Fitting a nanobody to the charged helices of a DUF211 protein

Charged protein surfaces are awkward to bind: water already suits them, and a binder has to replace that water with something better. This site, on a DUF211 domain-containing protein from an unclassified Candidatus Bathyarchaeota archaeon, mixed glutamates and lysines with a few nonpolar side chains across helices and neighboring loops. The structures and every shift in binding described here were computed, and none was checked by experiment.

The target sequence: MVKKGIRHIVLDVLKPHQPGLPEFAEYICELKEVNRADVSLIEMDERTDSLKVVIDGNSVNFENLKEHISKIGAVIHSVDQVIVEEYPSRQQ

The starting nanobody: QVQLQESGGGLVQAGGSLRLSCAASGQTSSIYAMGWFRQAPGKEREFVALIYLERGSTYYADSVQGRFTISRDNAETTVYLQMNSLKPEDTAVYYCAAESDDDYGPSGVFQYWGQGTQVTVSS

Residues are numbered sequentially along each chain, without an antibody numbering scheme. Initially, the binder's CDR2 loop gathered around target Glu30, CDR3 reached target Lys32, Asn64 and Lys71, and framework Phe47 rested against target Lys71 and Ile72. Each step mutated the parent sequence, the best design up to that point.

Step 1. S107H and Q111H in CDR3 were predicted to leave binding about the same, so the parent stayed. His107 kept a backbone hydrogen bond to target Asn64 and leaned on target Lys32, giving up serine's bond to that lysine's backbone. Position 111 had no lasting target contact either way.

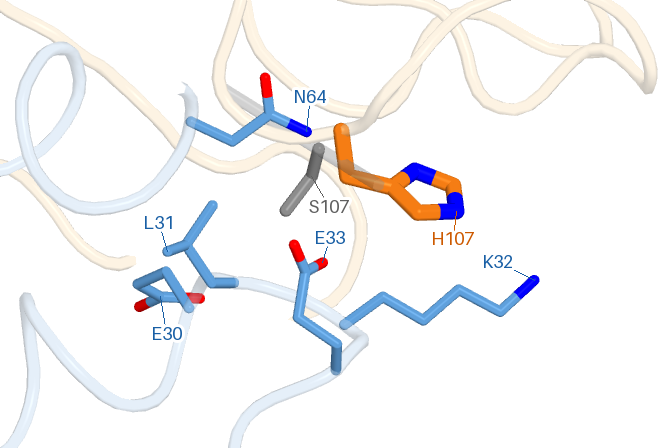
S107H near target Lys32 and Asn64, with the old side chain gray, the new one orange and target residues blue. Each close-up shows one of several predicted models, with close polar atoms joined by dashes; the discussion ignores those that don't recur across predictions.

Step 2. Y32K in CDR1 and F110Y in CDR3 were predicted to boost binding, and were carried forward. Binder Tyr32 had only grazed target Lys32, whereas the new lysine hydrogen-bonded to the backbone of target Glu30. However, Tyr110 touched target Lys71 less than phenylalanine had, and binder Ser57 and Tyr59 lost their bonds to Glu30, so the contacts only partly explained the gain.

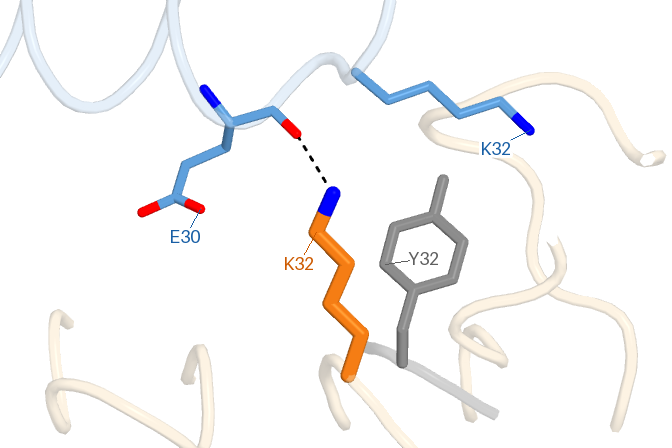
Y32K beside target Glu30 and Lys32.

Step 3. Y59D in CDR2 and G105S in CDR3 were predicted to be very damaging. The variant could not be placed reliably on the target. In the parent, Tyr59 lay against target Tyr27 and Gly105 bonded through its backbone to target Lys32. Losing either the ring or glycine's flexibility could have been responsible.

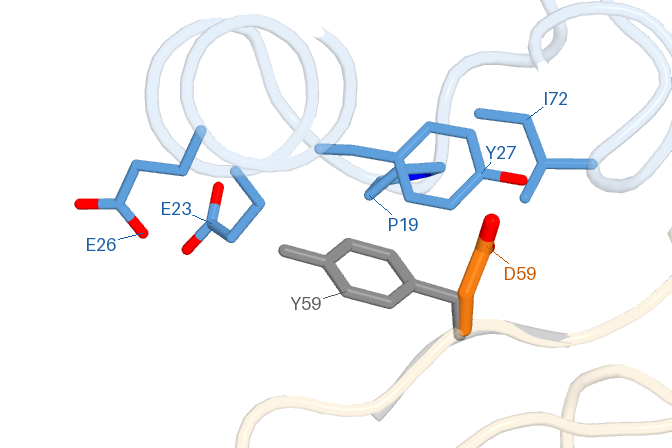
Y59D overlaid on the parent's pose, near target Glu23, Glu26 and Tyr27.

Step 4. Y59K, D103E and G105Q were predicted to diminish binding sharply, leaving no trustworthy complex. Binder Asp103, like Gly105, had made a backbone bond to target Lys32. A positive charge at 59 might seem suited to the nearby target glutamates, but lysine lacks a flat face to set against target Tyr27.

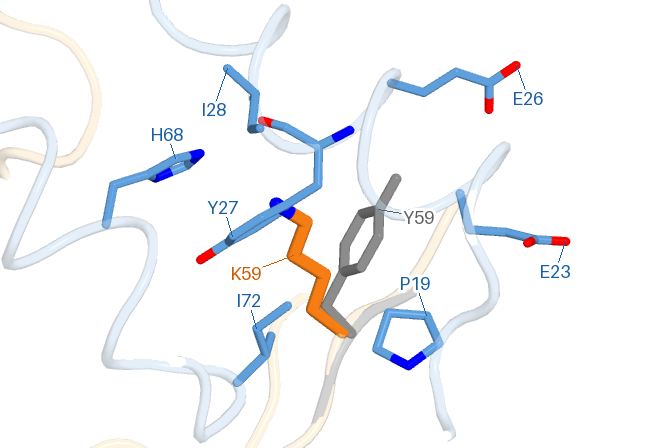
Y59K overlaid on the parent's pose, near target Glu23, Glu26 and Tyr27.

Step 5. Y110L and Q111H were predicted to be highly advantageous, and this variant became the parent. Leu110 nestled against target Lys71, which tyrosine had only brushed, plausibly because leucine fitted the hydrocarbon stem of that lysine. His111 still made no stable contact. Elsewhere, binder Phe47 shifted from Lys71 to target Ile72, and Ser57 regained its bond to target Glu30.

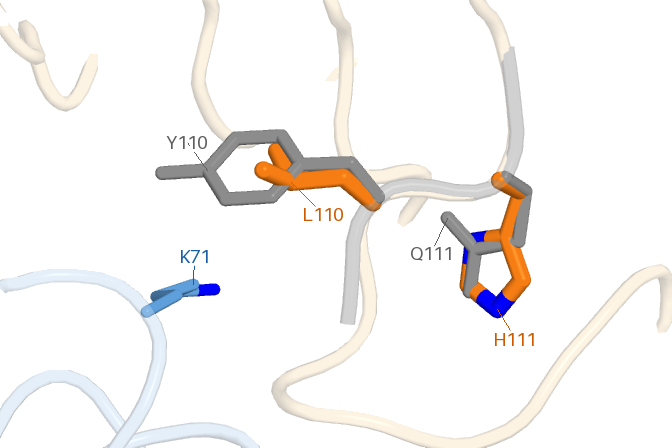
Y110L and Q111H with target Lys71, the old binder overlaid on the new pose.

Step 6. For K32N with Y59K, the prediction was a severe loss of binding. No credible pose emerged. Binder Lys32 had bonded to the target Glu30 backbone, while Tyr59 now spanned target Glu23, Tyr27 and Glu30, hydrogen-bonding to Glu30 and the Tyr27 backbone. Lysine probably could not reproduce that combination of ring and hydroxyl.

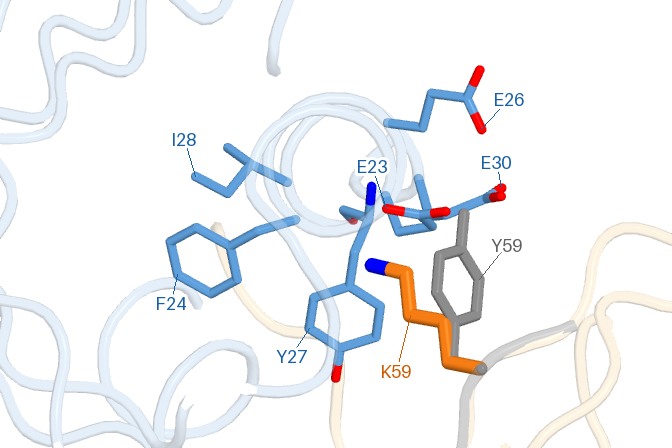
Y59K overlaid on the parent's pose, among target Glu23, Tyr27 and Glu30.

Step 7. Y52V in CDR2 and E99I in CDR3 were predicted to be very harmful. The binder's position became uncertain. Tyr52 had covered target Tyr27 and Glu30, and Glu99 had formed a salt bridge with target Lys71. Valine has less reach and isoleucine no charge, so either could have mattered.

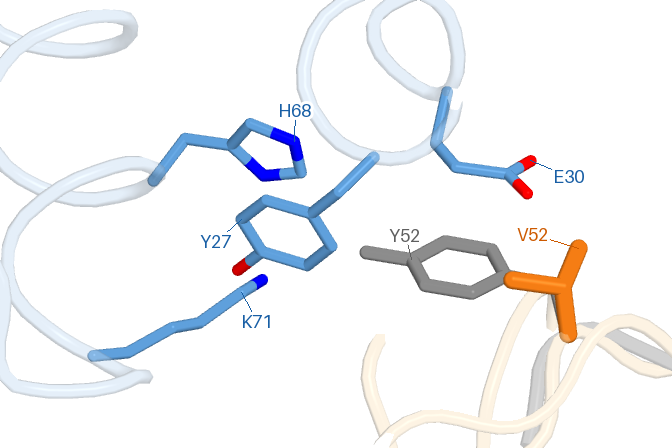
Y52V overlaid on the parent's pose, near target Tyr27 and Glu30.

Step 8. K32I, P106E and S107F were predicted to be tolerated, without displacing the parent. Binder Ile32 lost the bond to the target Glu30 backbone, and Glu106 skimmed target Asn64 as proline had. Phe107 replaced serine's glancing contacts, resting on target Lys32 and bonding through its backbone to Asn64. Gains and losses may have canceled.

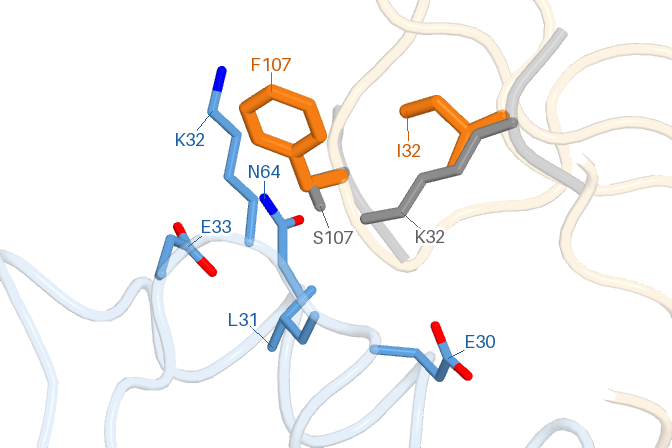
S107F and K32I with target Glu30, Lys32 and Asn64.

Step 9. Y52R and Y59H were predicted to weaken binding greatly. The modelled complex was unreliable. Both CDR2 tyrosines had lain over target Tyr27 and Glu30, and more polar replacements presumably fitted that patch poorly, even with glutamates available to attract arginine.

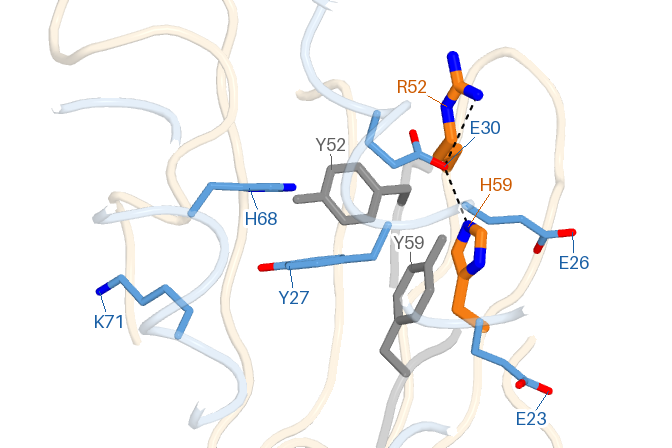
Y59H and Y52R near target Tyr27 and Glu30.

Step 10. S57R and L110S were predicted to diminish binding, and were dropped. Arg57 traded serine's hydrogen bond with target Glu30 for a salt bridge to target Glu26, while little Ser110 lost hold of target Lys71. Binder Gly108 also lost its backbone bond to Lys71, and Glu99 sat near the like charge of target Glu67. The new salt bridge apparently could not compensate.

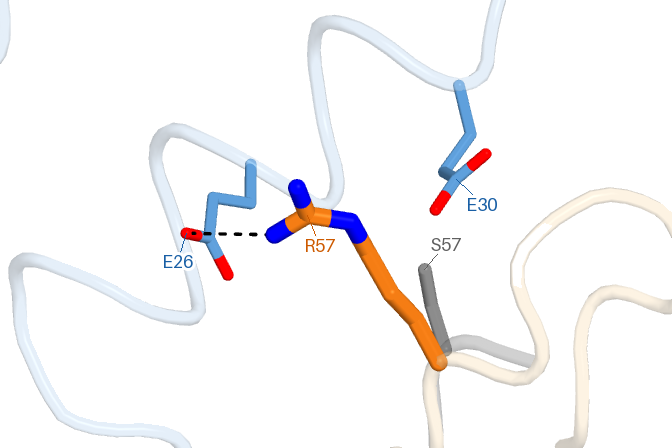
S57R with target Glu26 and Glu30.

Step 11. Y52F and G108K were predicted to do substantial harm. Phe52 still covered target Tyr27 and Glu30 and also reached target His68, whereas Lys108 lost glycine's backbone bond to target Lys71. That cast suspicion on position 108, although the missing tyrosine hydroxyl could also have contributed.

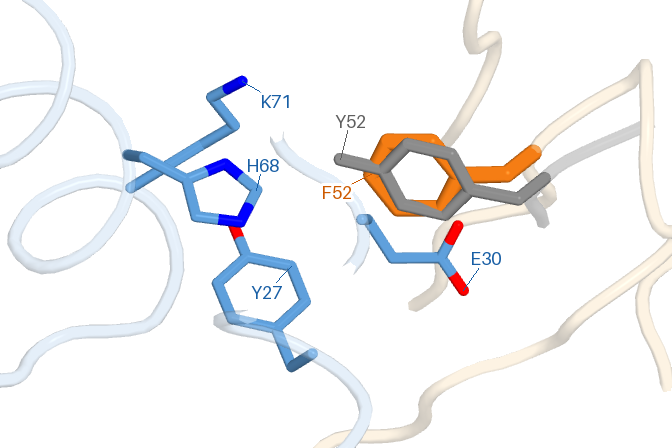
Y52F among target Tyr27, Glu30, His68 and Lys71.

Step 12. Together, Y52R, R55H and Y59R were predicted to be severely damaging. They yielded no dependable binding arrangement. Both tyrosine rings were gone, along with Arg55, which had formed a salt bridge with target Glu30. Mostly neutral histidine was an unlikely substitute for that charge.

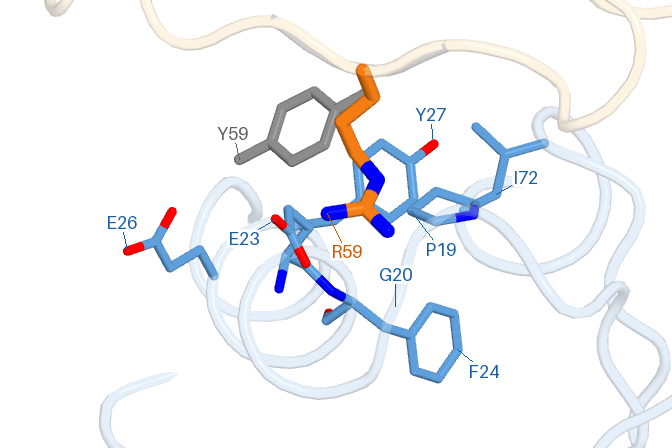
Y59R overlaid on the parent's pose, near target Glu23, Glu26 and Tyr27.

Step 13. D103N, Y104N and S107Q in CDR3 were predicted to be helpful, and entered the parent sequence. Gln107 settled against target Asn64 and made a backbone hydrogen bond to it, where serine had touched only lightly. Positions 103 and 104 had no persistent target contact before or after, though indirect effects on loop shape or charge remained possible.

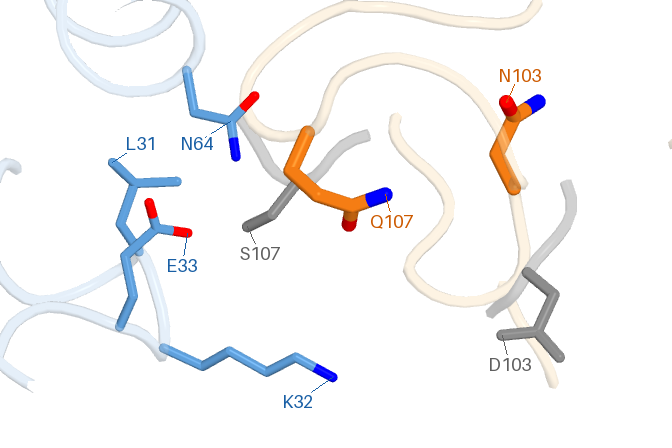
S107Q and D103N with target Lys32 and Asn64.

Step 14. A steep fall in binding was predicted for R55Y, Y59P and P106Q. The interface could not be modelled with confidence. Pro106 had scarcely met target Asn64, so the likelier causes were losing Arg55's salt bridge to target Glu30 and replacing Tyr59 with proline, which can also distort the backbone.

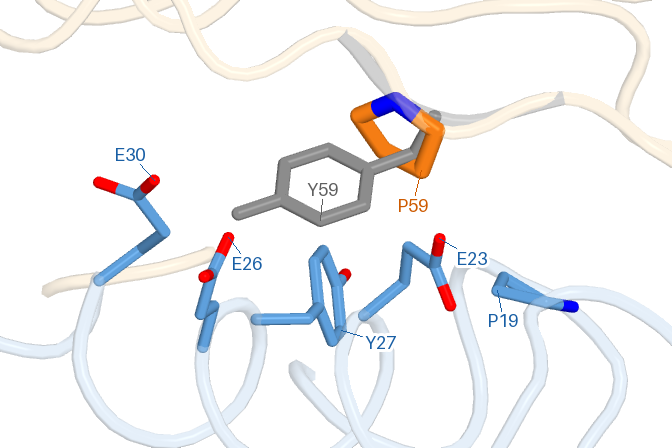
Y59P overlaid on the parent's pose, near target Glu23, Tyr27 and Glu30.

Step 15. Y59R and L110I were predicted to be strongly harmful. Again, no convincing complex formed. Isoleucine was a modest change from the leucine beside target Lys71, making the loss of Tyr59's contacts with target Glu23, Tyr27 and Glu30 the more plausible cause.

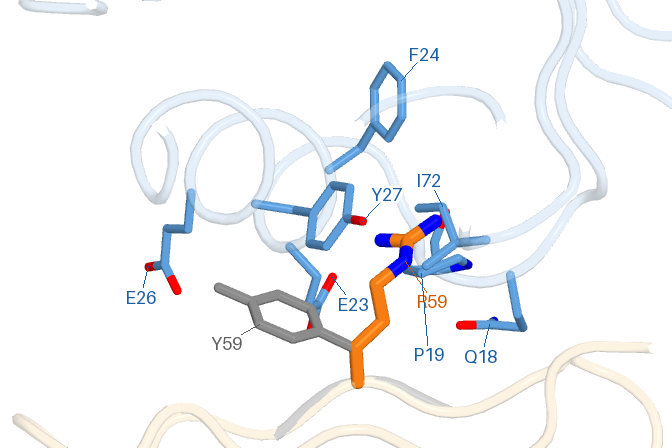
Y59R overlaid on the parent's pose, beside target Glu23 and Tyr27.

Step 16. L50Y in CDR2 and G108K were predicted to reduce binding markedly. Leu50 had grazed target Tyr27 and Ile72, while Tyr50 pressed against target Lys71. Lys108 again lost the backbone bond to Lys71, and binder Gln107 and Val109 loosened from target Asn64 and Glu67, respectively. A long, positive side chain may have disturbed this stretch of CDR3.

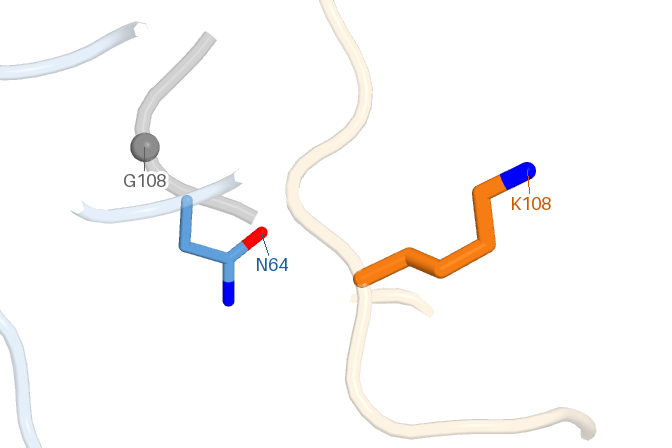
G108K near target Asn64, the old binder overlaid on the new pose.

The best design came from step 13 and was predicted to bind far better than the start, with a confidently modelled interface. It carried Y32K, D103N, Y104N, S107Q, F110L and Q111H.

The final sequence: QVQLQESGGGLVQAGGSLRLSCAASGQTSSIKAMGWFRQAPGKEREFVALIYLERGSTYYADSVQGRFTISRDNAETTVYLQMNSLKPEDTAVYYCAAESDDNNGPQGVLHYWGQGTQVTVSS

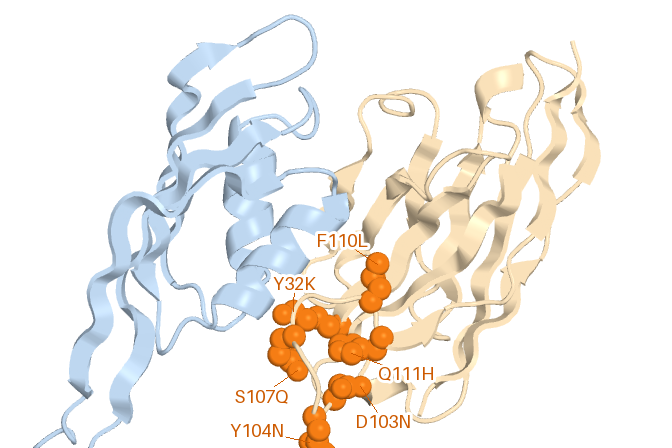
The final complex, with the target pale blue, the binder pale orange and side chains that differ from the start as orange spheres.

Mutations always came in groups, so individual preferences remain inferences. Around target Tyr27 and Glu30, the predictions favored tyrosines at binder positions 52 and 59, with positive Arg55 and small, polar Ser57 engaging Glu30. Binder Lys32 added a bond to that residue's backbone but appeared replaceable.

Around target Lys71, they favored an acid at binder position 99, glycine at 108 and nonpolar leucine at 110, supported by a hydrogen bond from Tyr52. Nearby, binder Phe47 met target Ile72 and Val109 met target Glu67. Position 107 accepted varied side chains, with glutamine beside target Asn64 in the best design.

The predictions argued against replacing either CDR2 tyrosine, putting lysine at 108 or shrinking 110 to serine. Despite the target's many glutamates, they favored keeping close-fitting rings and hydrogen bonds over exchanging them for positive charge.